Shaping an antibody against chorismate mutase

Our target is chorismate mutase from Uabimicrobium amorphum, or possibly one domain of that protein. Here is its sequence: MEPSKKMDRLESLRSQIEKVNGDILGLLNQRIALSLQIADIKKQQGVEFFDPAREKHMLDHLKEHNDGPLSAQMLEQIFREIFHVSRTCMQKKFE

The site we are looking at is the end of a helix and the loop that follows it. Our binder is an antibody Fv, which starts out as follows: VH: EVQLVQSGAEVKKPGASVKVSCKASGYTFTDYRMSWVRQAPGQRLEWMGYINPLFGITKYNEKFTGRVTITRDTSASTAYMELSSLRSEDTAVYYCARVSGYRTRIFNHALAYWGQGTLVTVSS VL: DIQMTQSPSSLSASVGDRVTITCRASQDIYKKLNWYQQKPGKAPKLLLYYASTLQSGVPSRFSGSGSGTDYTLTISSLQPEDFATYFCQQTYKSPFTFGGGTKVEIK

A model of the two together, with the target as the first chain:
């Protein structure tokens, strides 16, 4: 493959990744918005924001239905960070 | 209009293999998982496995471990199920069915669109 | 594997009857349960998913309920076209197992 065609294909793939990043960002913000609505309910009920049984259930379900190149270990790593960030946002809302 | 058209009925001897095709139309083939389900005469439905046609990654019912292979040809919008080492108890109607929900909503695994079924008869 | 037990295995009913079919899972399936109708020689037809959500084009006389291990399909007023076999399916954990079916017959 000619060097210039390798560079064109690389730039095309990078452009596709940037579009995917935009979709991921949108979905993350939607998830945070839902988490903040849940936080309102939990605050009214006097319930803690951290629910480790619920987080385990969500992870187990995601792993069971994972059919992409993302490994179960990498999936768990990513979603544990998403859960951590969500809890941080929920706590900050009421500080 | 979503349509799933399967290959015709087959008669096989024990020990043979069968490969059933399922041609999809009316939607973007790689956007939805495809399941395979069989039904022996008078028996319950039995889930065999599915494929994510975008990545070609499969999940199988362990009951069929080593005997079932699910594949696809994205250029032909066609999924395939191959069952090897056939036995008389493999006599059944084999269905392909599209898992409902665009990529991000796959987790309900509802099967809203079904092929017409392919009778596979295994007799000595 | 998660076992799905349907009851009854068959029932006889008249047009206009209220029909109730139950499905029990061997463990919690978190409402990940679908209901299908099947007529002889035909592919199954999806009625409900996520225990209680009605599939597009399905009559409102069909309803579903339940949580945990116990789920119910109800037909509020049986119609002539409803004589068929009904299956539940759990989709919580693979293999996504089906119930044994409930045949609804004319009395």
């Amino acid at each position: 493959m000619e060097p210039s065609k390798k560079m064109d294909r690389l730039e095309s793939l990078r452009s596709q990744i940037e579009k995917v990043n935009g979709d991921i960002l949108g979905l993350l913000n939607q998830r945070i918005a839902l988490s903040l609505q849940i936080a309102d309910i939990k605050k009214q009920q006097g319930v803690e924001f951290f629910d480790p049984a619920r987080e385990k259930h969500m992870l187990d379900h995601l792993k069971e239905h994972n059919d992409g190149p993302l490994s179960a270990q990498m999936l768990e790593q990513i979603f544990r960070e998403i859960f951590h960030v969500s809890r941080t946002c929920m706590q900050k809302k009421f500080e | 209009e979503v349509q799933l058209v399967q290959s015709g009925a087959e008669v096989k001897k024990p020990g043979a293999s069968v490969k059933v095709s399922c041609k999809a139309s009316g939607y973007t083939f790689t956007d939805y998982r495809m399941s395979w389900v069989r039904q022996a005469p008078g028996q319950r439905l039995e889930w065999m496995g599915y494929i994510n046609p975008l990545f070609g990654i499969t999940k199988y019912n362990e009951k069929f471990t080593g005997r079932v292979t699910i594949t696809r040809d994205t250029s032909a919008s066609t999924a395939y199920m191959e069952l090897s080492s056939l036995r008389s108890e493999d006599t059944a109607v084999y269905y392909c069915a599209r898992v409902s929900g665009y990529r991000t909503r796959i987790f309900n695994h509802a099967l809203a669109y079904w092929g017409q079924g392919t009778l596979v008869t295994v007799s000595s | 594997d998660i076992q799905m037990t349907q009851s009854p295995s068959s029932l006889s009913a008249s047009v206009g009857d209220r029909v109730t079919i139950t499905c029990r899972a061997s463990q919690d399936i978190y409402k990940k349960l679908n209901w299908y109708q099947q007529k002889p020689g035909k592919a199954p037809k999806l009625l409900l998913y996520y225990a209680s959500t009605l599939q597009s084009g399905v009559p409102s006389r069909f309803s579903g309920s339940g949580s945990g291990t116990d789920y119910t399909l109800t037909i509020s007023s049986l119609q002539p076209e409803d004589f068929a076999t009904y299956f539940c399916q759990q989709t919580y954990k693979s293999p996504f197992t089906f119930g044994g079916g409930t045949k609804v017959e004319i009395k």

On the target, the helix supplies H57, H61, L62, E64 and H65, and the loop supplies N66, D67, G68 and P69. Antibody residues carry the prefix H: for the heavy chain or L: for the light chain, and are numbered sequentially along each. Anything without a prefix belongs to the target, so H57 is a target histidine.

Every structure and effect on binding here is a prediction model's presumably sensible guess, and none has been measured. Each candidate is made from the best design so far, which we call the baseline, and compared with it.

We begin with H:K59R, which exchanges one positive side chain for another in the second heavy-chain binding loop, CDR-H2. The model cannot place the starting antibody reliably on the target, so we cannot say what the lysine touches. The candidate comes out about as likely to bind as the baseline. Its placement is also uncertain, and we keep the lysine.

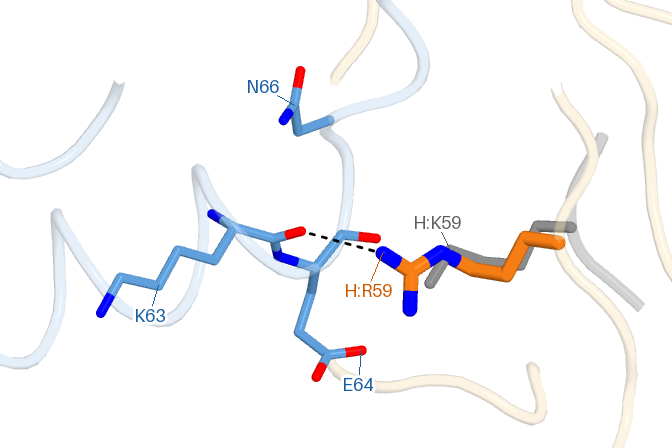
H:K59R is shown with the old side chain in gray, the new one in orange, and target residues K63, E64 and N66 in blue. Throughout, dashed lines are the polar contacts of just the one model drawn; a bond that most other predictions lack is treated as absent in the text.

In the same loop, H:N52R replaces a small, neutral amide, whose partners we cannot assign, with a long, charged side chain. By the model, this candidate is less likely to bind. There is no dependable picture of the complex to tell us why, and the asparagine stays.

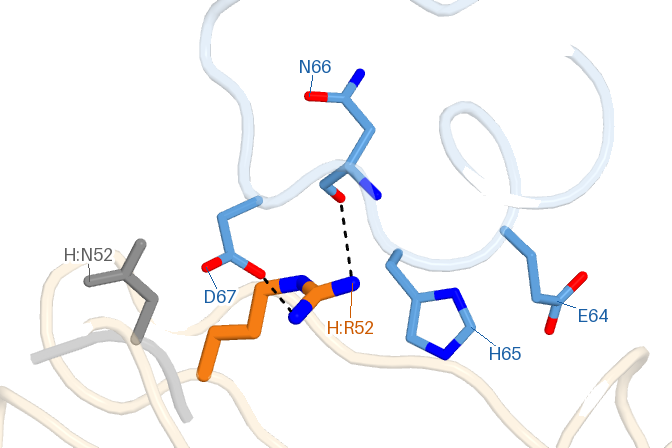
H:N52R appears with target residues E64, H65, N66 and D67.

Next is H:Y50W + H:I106L, which enlarges an aromatic side chain in CDR-H2 and moves the branch point of a hydrophobic one in CDR-H3. Neither original residue has contacts we can trust. The predicted chance of binding hardly moves. The antibody still finds no definite position, and neither mutation is kept.

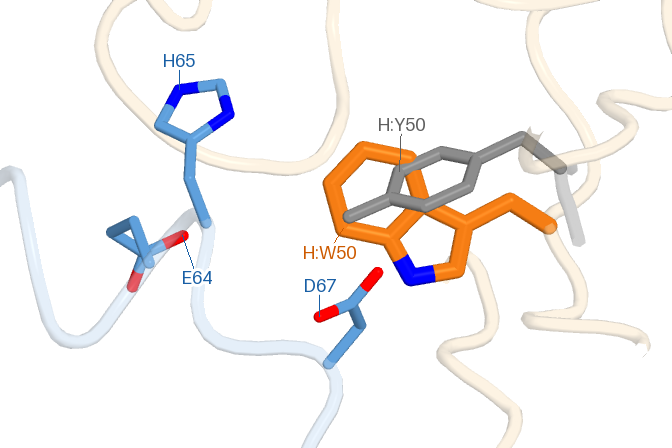
H:Y50W is drawn alongside target residues E64, H65 and D67.

H:F55Q + H:K59N puts neutral amides in place of a ring and a positive charge in CDR-H2, again with the old contacts unknown. The model finds binding about as likely as before. It remains unsure how the proteins meet, so we learn little about either position, and the baseline stands.

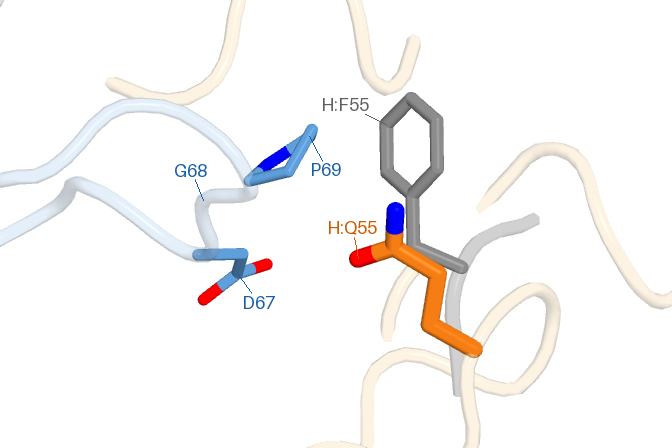
H:F55Q is seen with target residues D67, G68 and P69.

H:T58A trims a CDR-H2 threonine, likewise without known partners, to alanine. This candidate is far more likely to bind, by the model, and becomes the baseline. We now have a complex whose contacts we can read, yet the alanine itself makes no consistent contact with the target. The contacts therefore do not explain the gain. Perhaps removing the branched threonine lets the loop settle differently and present its other side chains better.

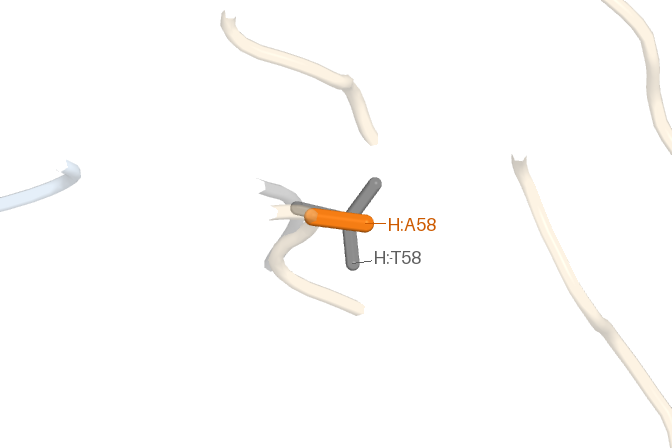
H:T58A is shown with no target residue near enough to be drawn.

We move to the light chain, where L:K32E reverses a charge in CDR-L1. The lysine only grazes H61. Binding becomes more likely in the model, and we carry the mutation forward. The glutamate forms a hydrogen bond to H61. A histidine ring can donate a hydrogen bond to a carboxylate, and would also attract it when protonated, so the acid is plausibly the better partner on this histidine-rich helix.

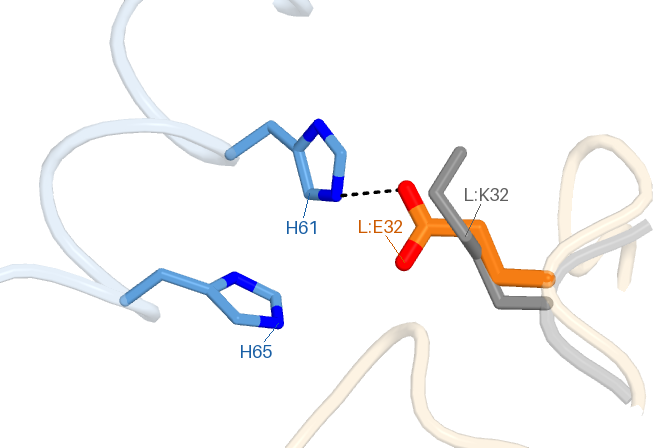
L:K32E appears beside target residues H61 and H65.

H:F107N puts a small polar residue into CDR-H3, where the phenylalanine lies against H61, L62 and H65. The model rates this candidate far less likely to bind, and we leave it behind. The asparagine manages only a faint contact with H61. Its neighbour H:I106 now rests against L62 and makes a hydrogen bond from its own backbone to H65, but this apparently cannot replace a broad ring covering the helix.

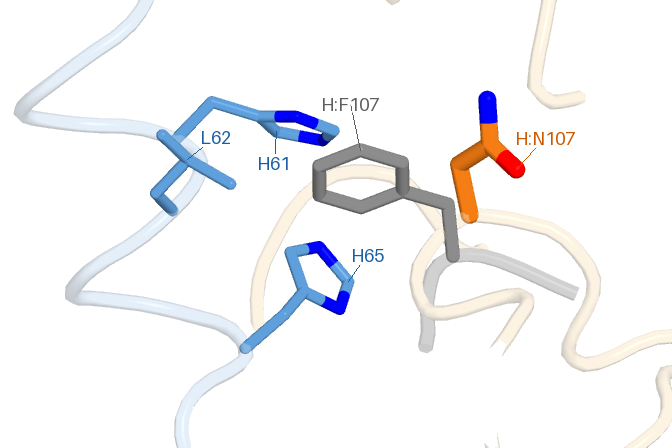
H:F107N is shown with target residues H61, L62 and H65.

H:F107V exchanges that same ring, with its contacts to H61, L62 and H65, for a short hydrophobic side chain. The predicted likelihood of binding falls sharply, so the phenylalanine stays. Valine just brushes H65. We can infer that being hydrophobic is not enough here, and that the side chain also needs the size to reach across the helix.

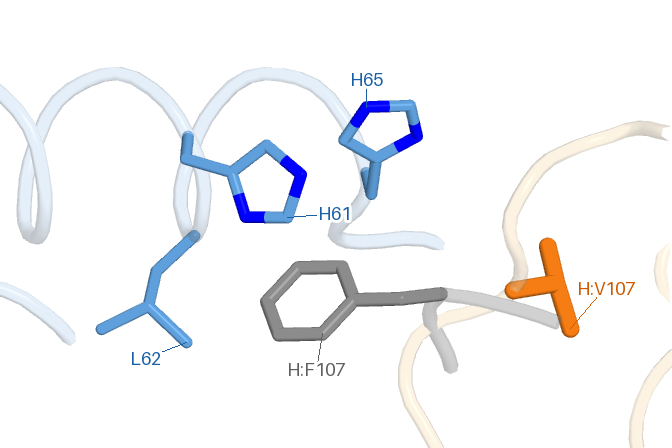
H:F107V is drawn with target residues H61, L62 and H65.

Now consider L:Y92H + L:S94K in CDR-L3. The tyrosine hydrogen-bonds to H57 and leans on H57 and H61, while the serine scarcely reaches E64. By the model, the pair makes binding more likely, and both mutations join the baseline.

L:H92 sits against H61, and its backbone hydrogen-bonds to H65. L:K94 forms a salt bridge with E64, and these residues also share hydrogen bonds involving the backbone of each. Elsewhere, L:E32 now nestles against H61, and H:K59 gives up its hydrogen bonds to the backbone of E64 and N66 for contact with D67. Pairing a positive charge with E64 is an appealing explanation, but the mutations arrive together, so we cannot credit either alone.

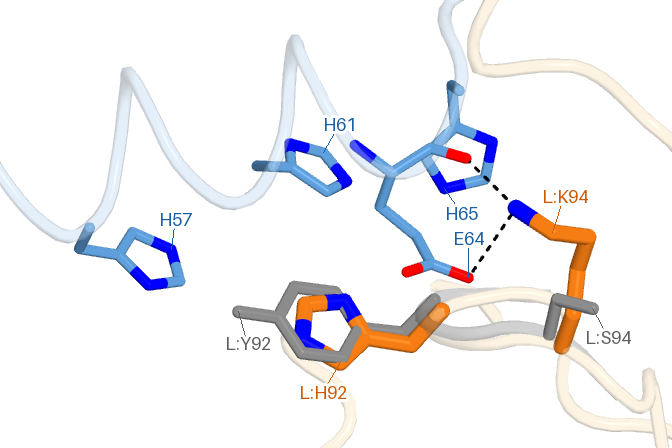
L:Y92H + L:S94K appears with target residues H57, H61, E64 and H65.

H:R33N takes us to CDR-H1, where the arginine lies along D67 and forms a salt bridge with it. This candidate is much less likely to bind, according to the model, and the arginine is retained. Asparagine hydrogen-bonds to D67 but offers it no opposite charge. H:F107 also loses contact with L62 and H65, although H:H109 gains a hydrogen bond to H65. The salt bridge may both grip the target's loop and help keep the antibody seated on the helix.

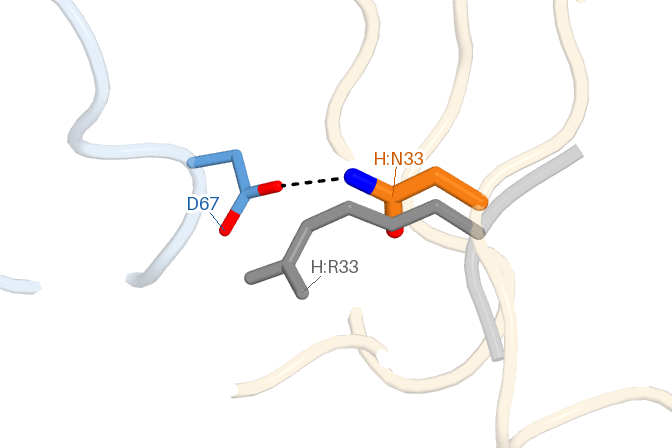
H:R33N is seen next to target residue D67.

Back in CDR-H2, H:I57Q substitutes a polar side chain for an isoleucine that rests on D67 and G68. The model sees essentially no change in the chance of binding, and the baseline stays. Glutamine keeps the contact with D67 but not G68, and H:R33 no longer fits closely against D67, though its salt bridge remains. This suggests some tolerance in the packing around the target's loop.

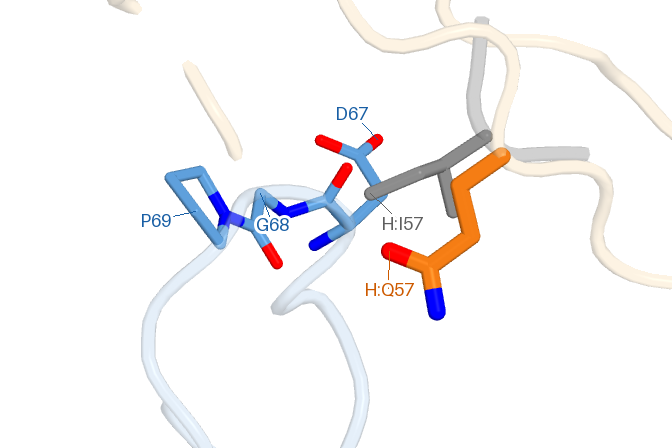
H:I57Q is shown alongside target residues D67, G68 and P69.

L:Y30F removes the hydroxyl from a CDR-L1 tyrosine that sits against H57. Binding is predicted to be about equally likely, so we stay with tyrosine. Phenylalanine makes the same contact, which suggests that the ring provides it and the hydroxyl adds little.

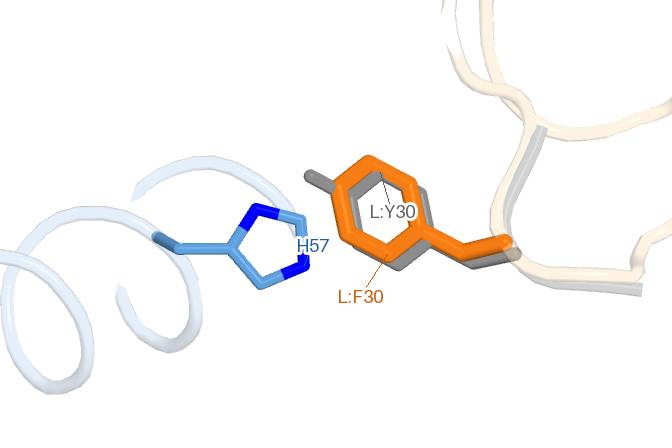
L:Y30F is drawn beside target residue H57.

With H:F107L, a leucine takes the place of the ring spanning H61, L62 and H65. The candidate is less likely to bind, by the model, and is set aside. Leucine still meets H61 and H65 but misses L62. The loss is smaller than with valine or asparagine, probably because leucine preserves more of the contact with the helix.

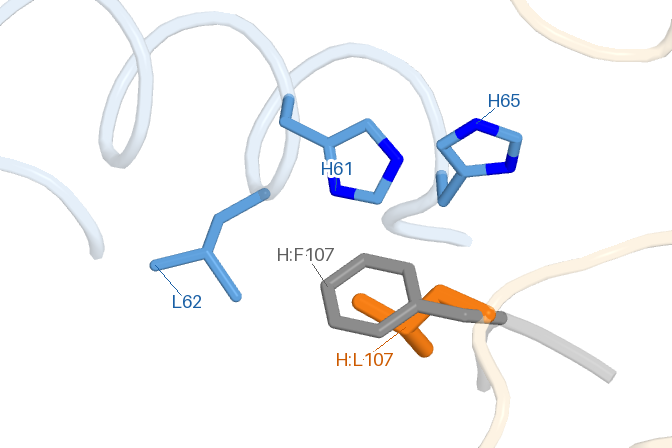
H:F107L appears with target residues H61, L62 and H65.

H:F107R offers a long, flexible, charged side chain where phenylalanine covers those same helix residues. The model judges binding less likely, and the baseline holds. Arginine lies against H61 alone. Around it, H:I106 picks up L62, H:H109 hydrogen-bonds to H65, and H:R33 loses its close fit against D67. Length may let arginine fill part of the space, but none of the replacements reproduces the ring's coverage.

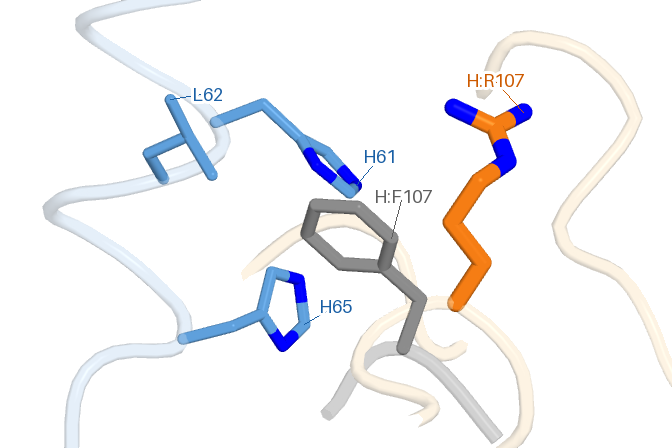
H:F107R is seen with target residues H61, L62 and H65.

H:N52H revisits a CDR-H2 asparagine that, in the present baseline, tucks against D67 and hydrogen-bonds to it. Binding becomes far less likely in the model, so the mutation is dropped. Histidine still touches D67, but the hydrogen bond is gone. H:I57 also loses D67, while H:H109 gains a hydrogen bond to H65. A compact amide probably fits where a larger side chain cannot. That would agree with the earlier arginine result, although we had no reliable complex then.

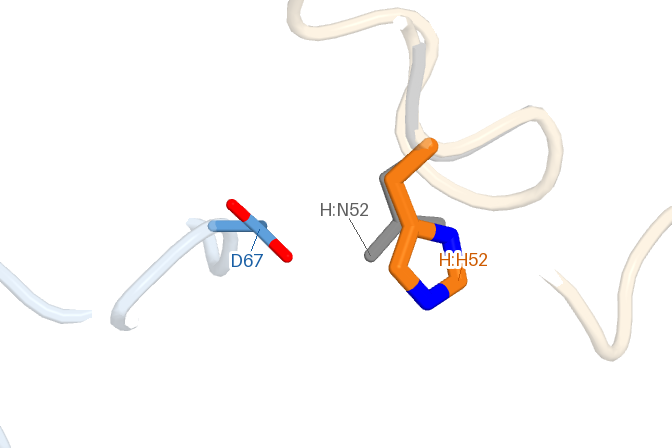
H:N52H is shown next to target residue D67.

L:E32D keeps the negative charge but shortens by one carbon the side chain that rests against H61 and hydrogen-bonds to it. By the model, this candidate is less likely to bind, and we keep the glutamate. Aspartate makes only glancing contact with H61, much as the original lysine did. The position seems to need both a hydrogen-bond acceptor and enough length to deliver it.

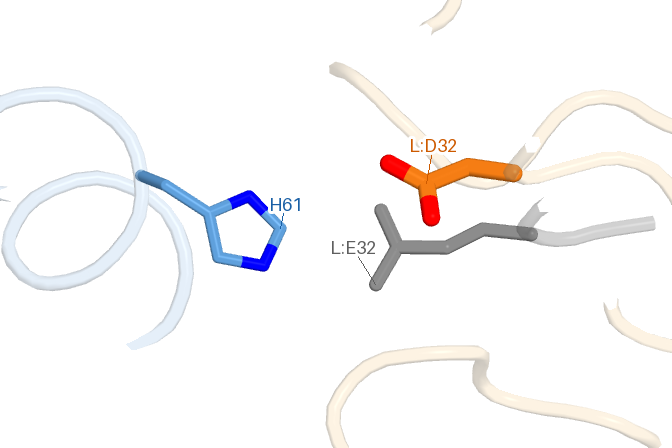
L:E32D appears beside target residue H61.

Our best design overall is therefore H:T58A + L:K32E + L:Y92H + L:S94K. The model is confident of its interface and finds it far more likely to bind than the starting antibody. Here is its sequence: VH: EVQLVQSGAEVKKPGASVKVSCKASGYTFTDYRMSWVRQAPGQRLEWMGYINPLFGIAKYNEKFTGRVTITRDTSASTAYMELSSLRSEDTAVYYCARVSGYRTRIFNHALAYWGQGTLVTVSS VL: DIQMTQSPSSLSASVGDRVTITCRASQDIYKELNWYQQKPGKAPKLLLYYASTLQSGVPSRFSGSGSGTDYTLTISSLQPEDFATYFCQQTHKKPFTFGGGTKVEIK

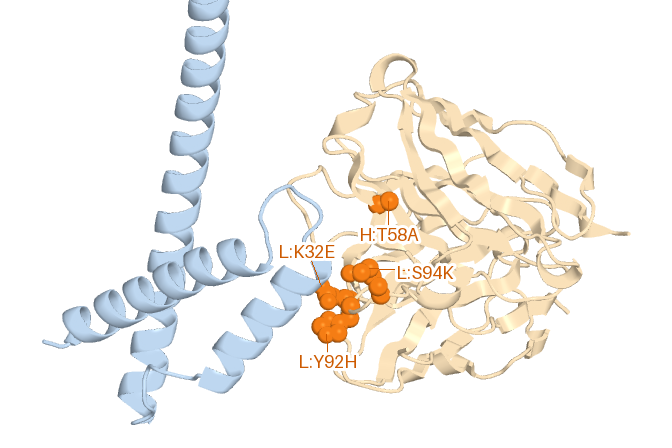
The whole final complex is shown with the target in pale blue, the antibody in pale orange, and the side chains that differ from the start as orange spheres.

So what does this target want from a binder? At its loop, the predictions favor surrounding D67 with a positive charge from H:R33 and hydrogen bonds from H:Y50 and a compact H:N52. H:I57 and H:K59 add contact there, and H:F55 covers G68 and P69. They also favor the small H:A58, whose benefit appears to be indirect.

Along the helix, the predictions favor the broad aromatic ring of H:F107 across H61, L62 and H65, and an acid as long as L:E32 to reach H61. They favor L:H92 and L:K94 as a pair, the former meeting H61 and H65 and the latter matching the charge of E64. L:K93 lies against E64, L:F96 against H65, and L:Y30 against H57.

The model tolerates glutamine in place of H:I57 and phenylalanine in place of L:Y30. What it suggests avoiding is giving up the salt bridge to D67, putting a bulkier residue in place of H:N52, shortening the acid that reaches H61, or trading the ring of H:F107 for a side chain that covers less of the helix.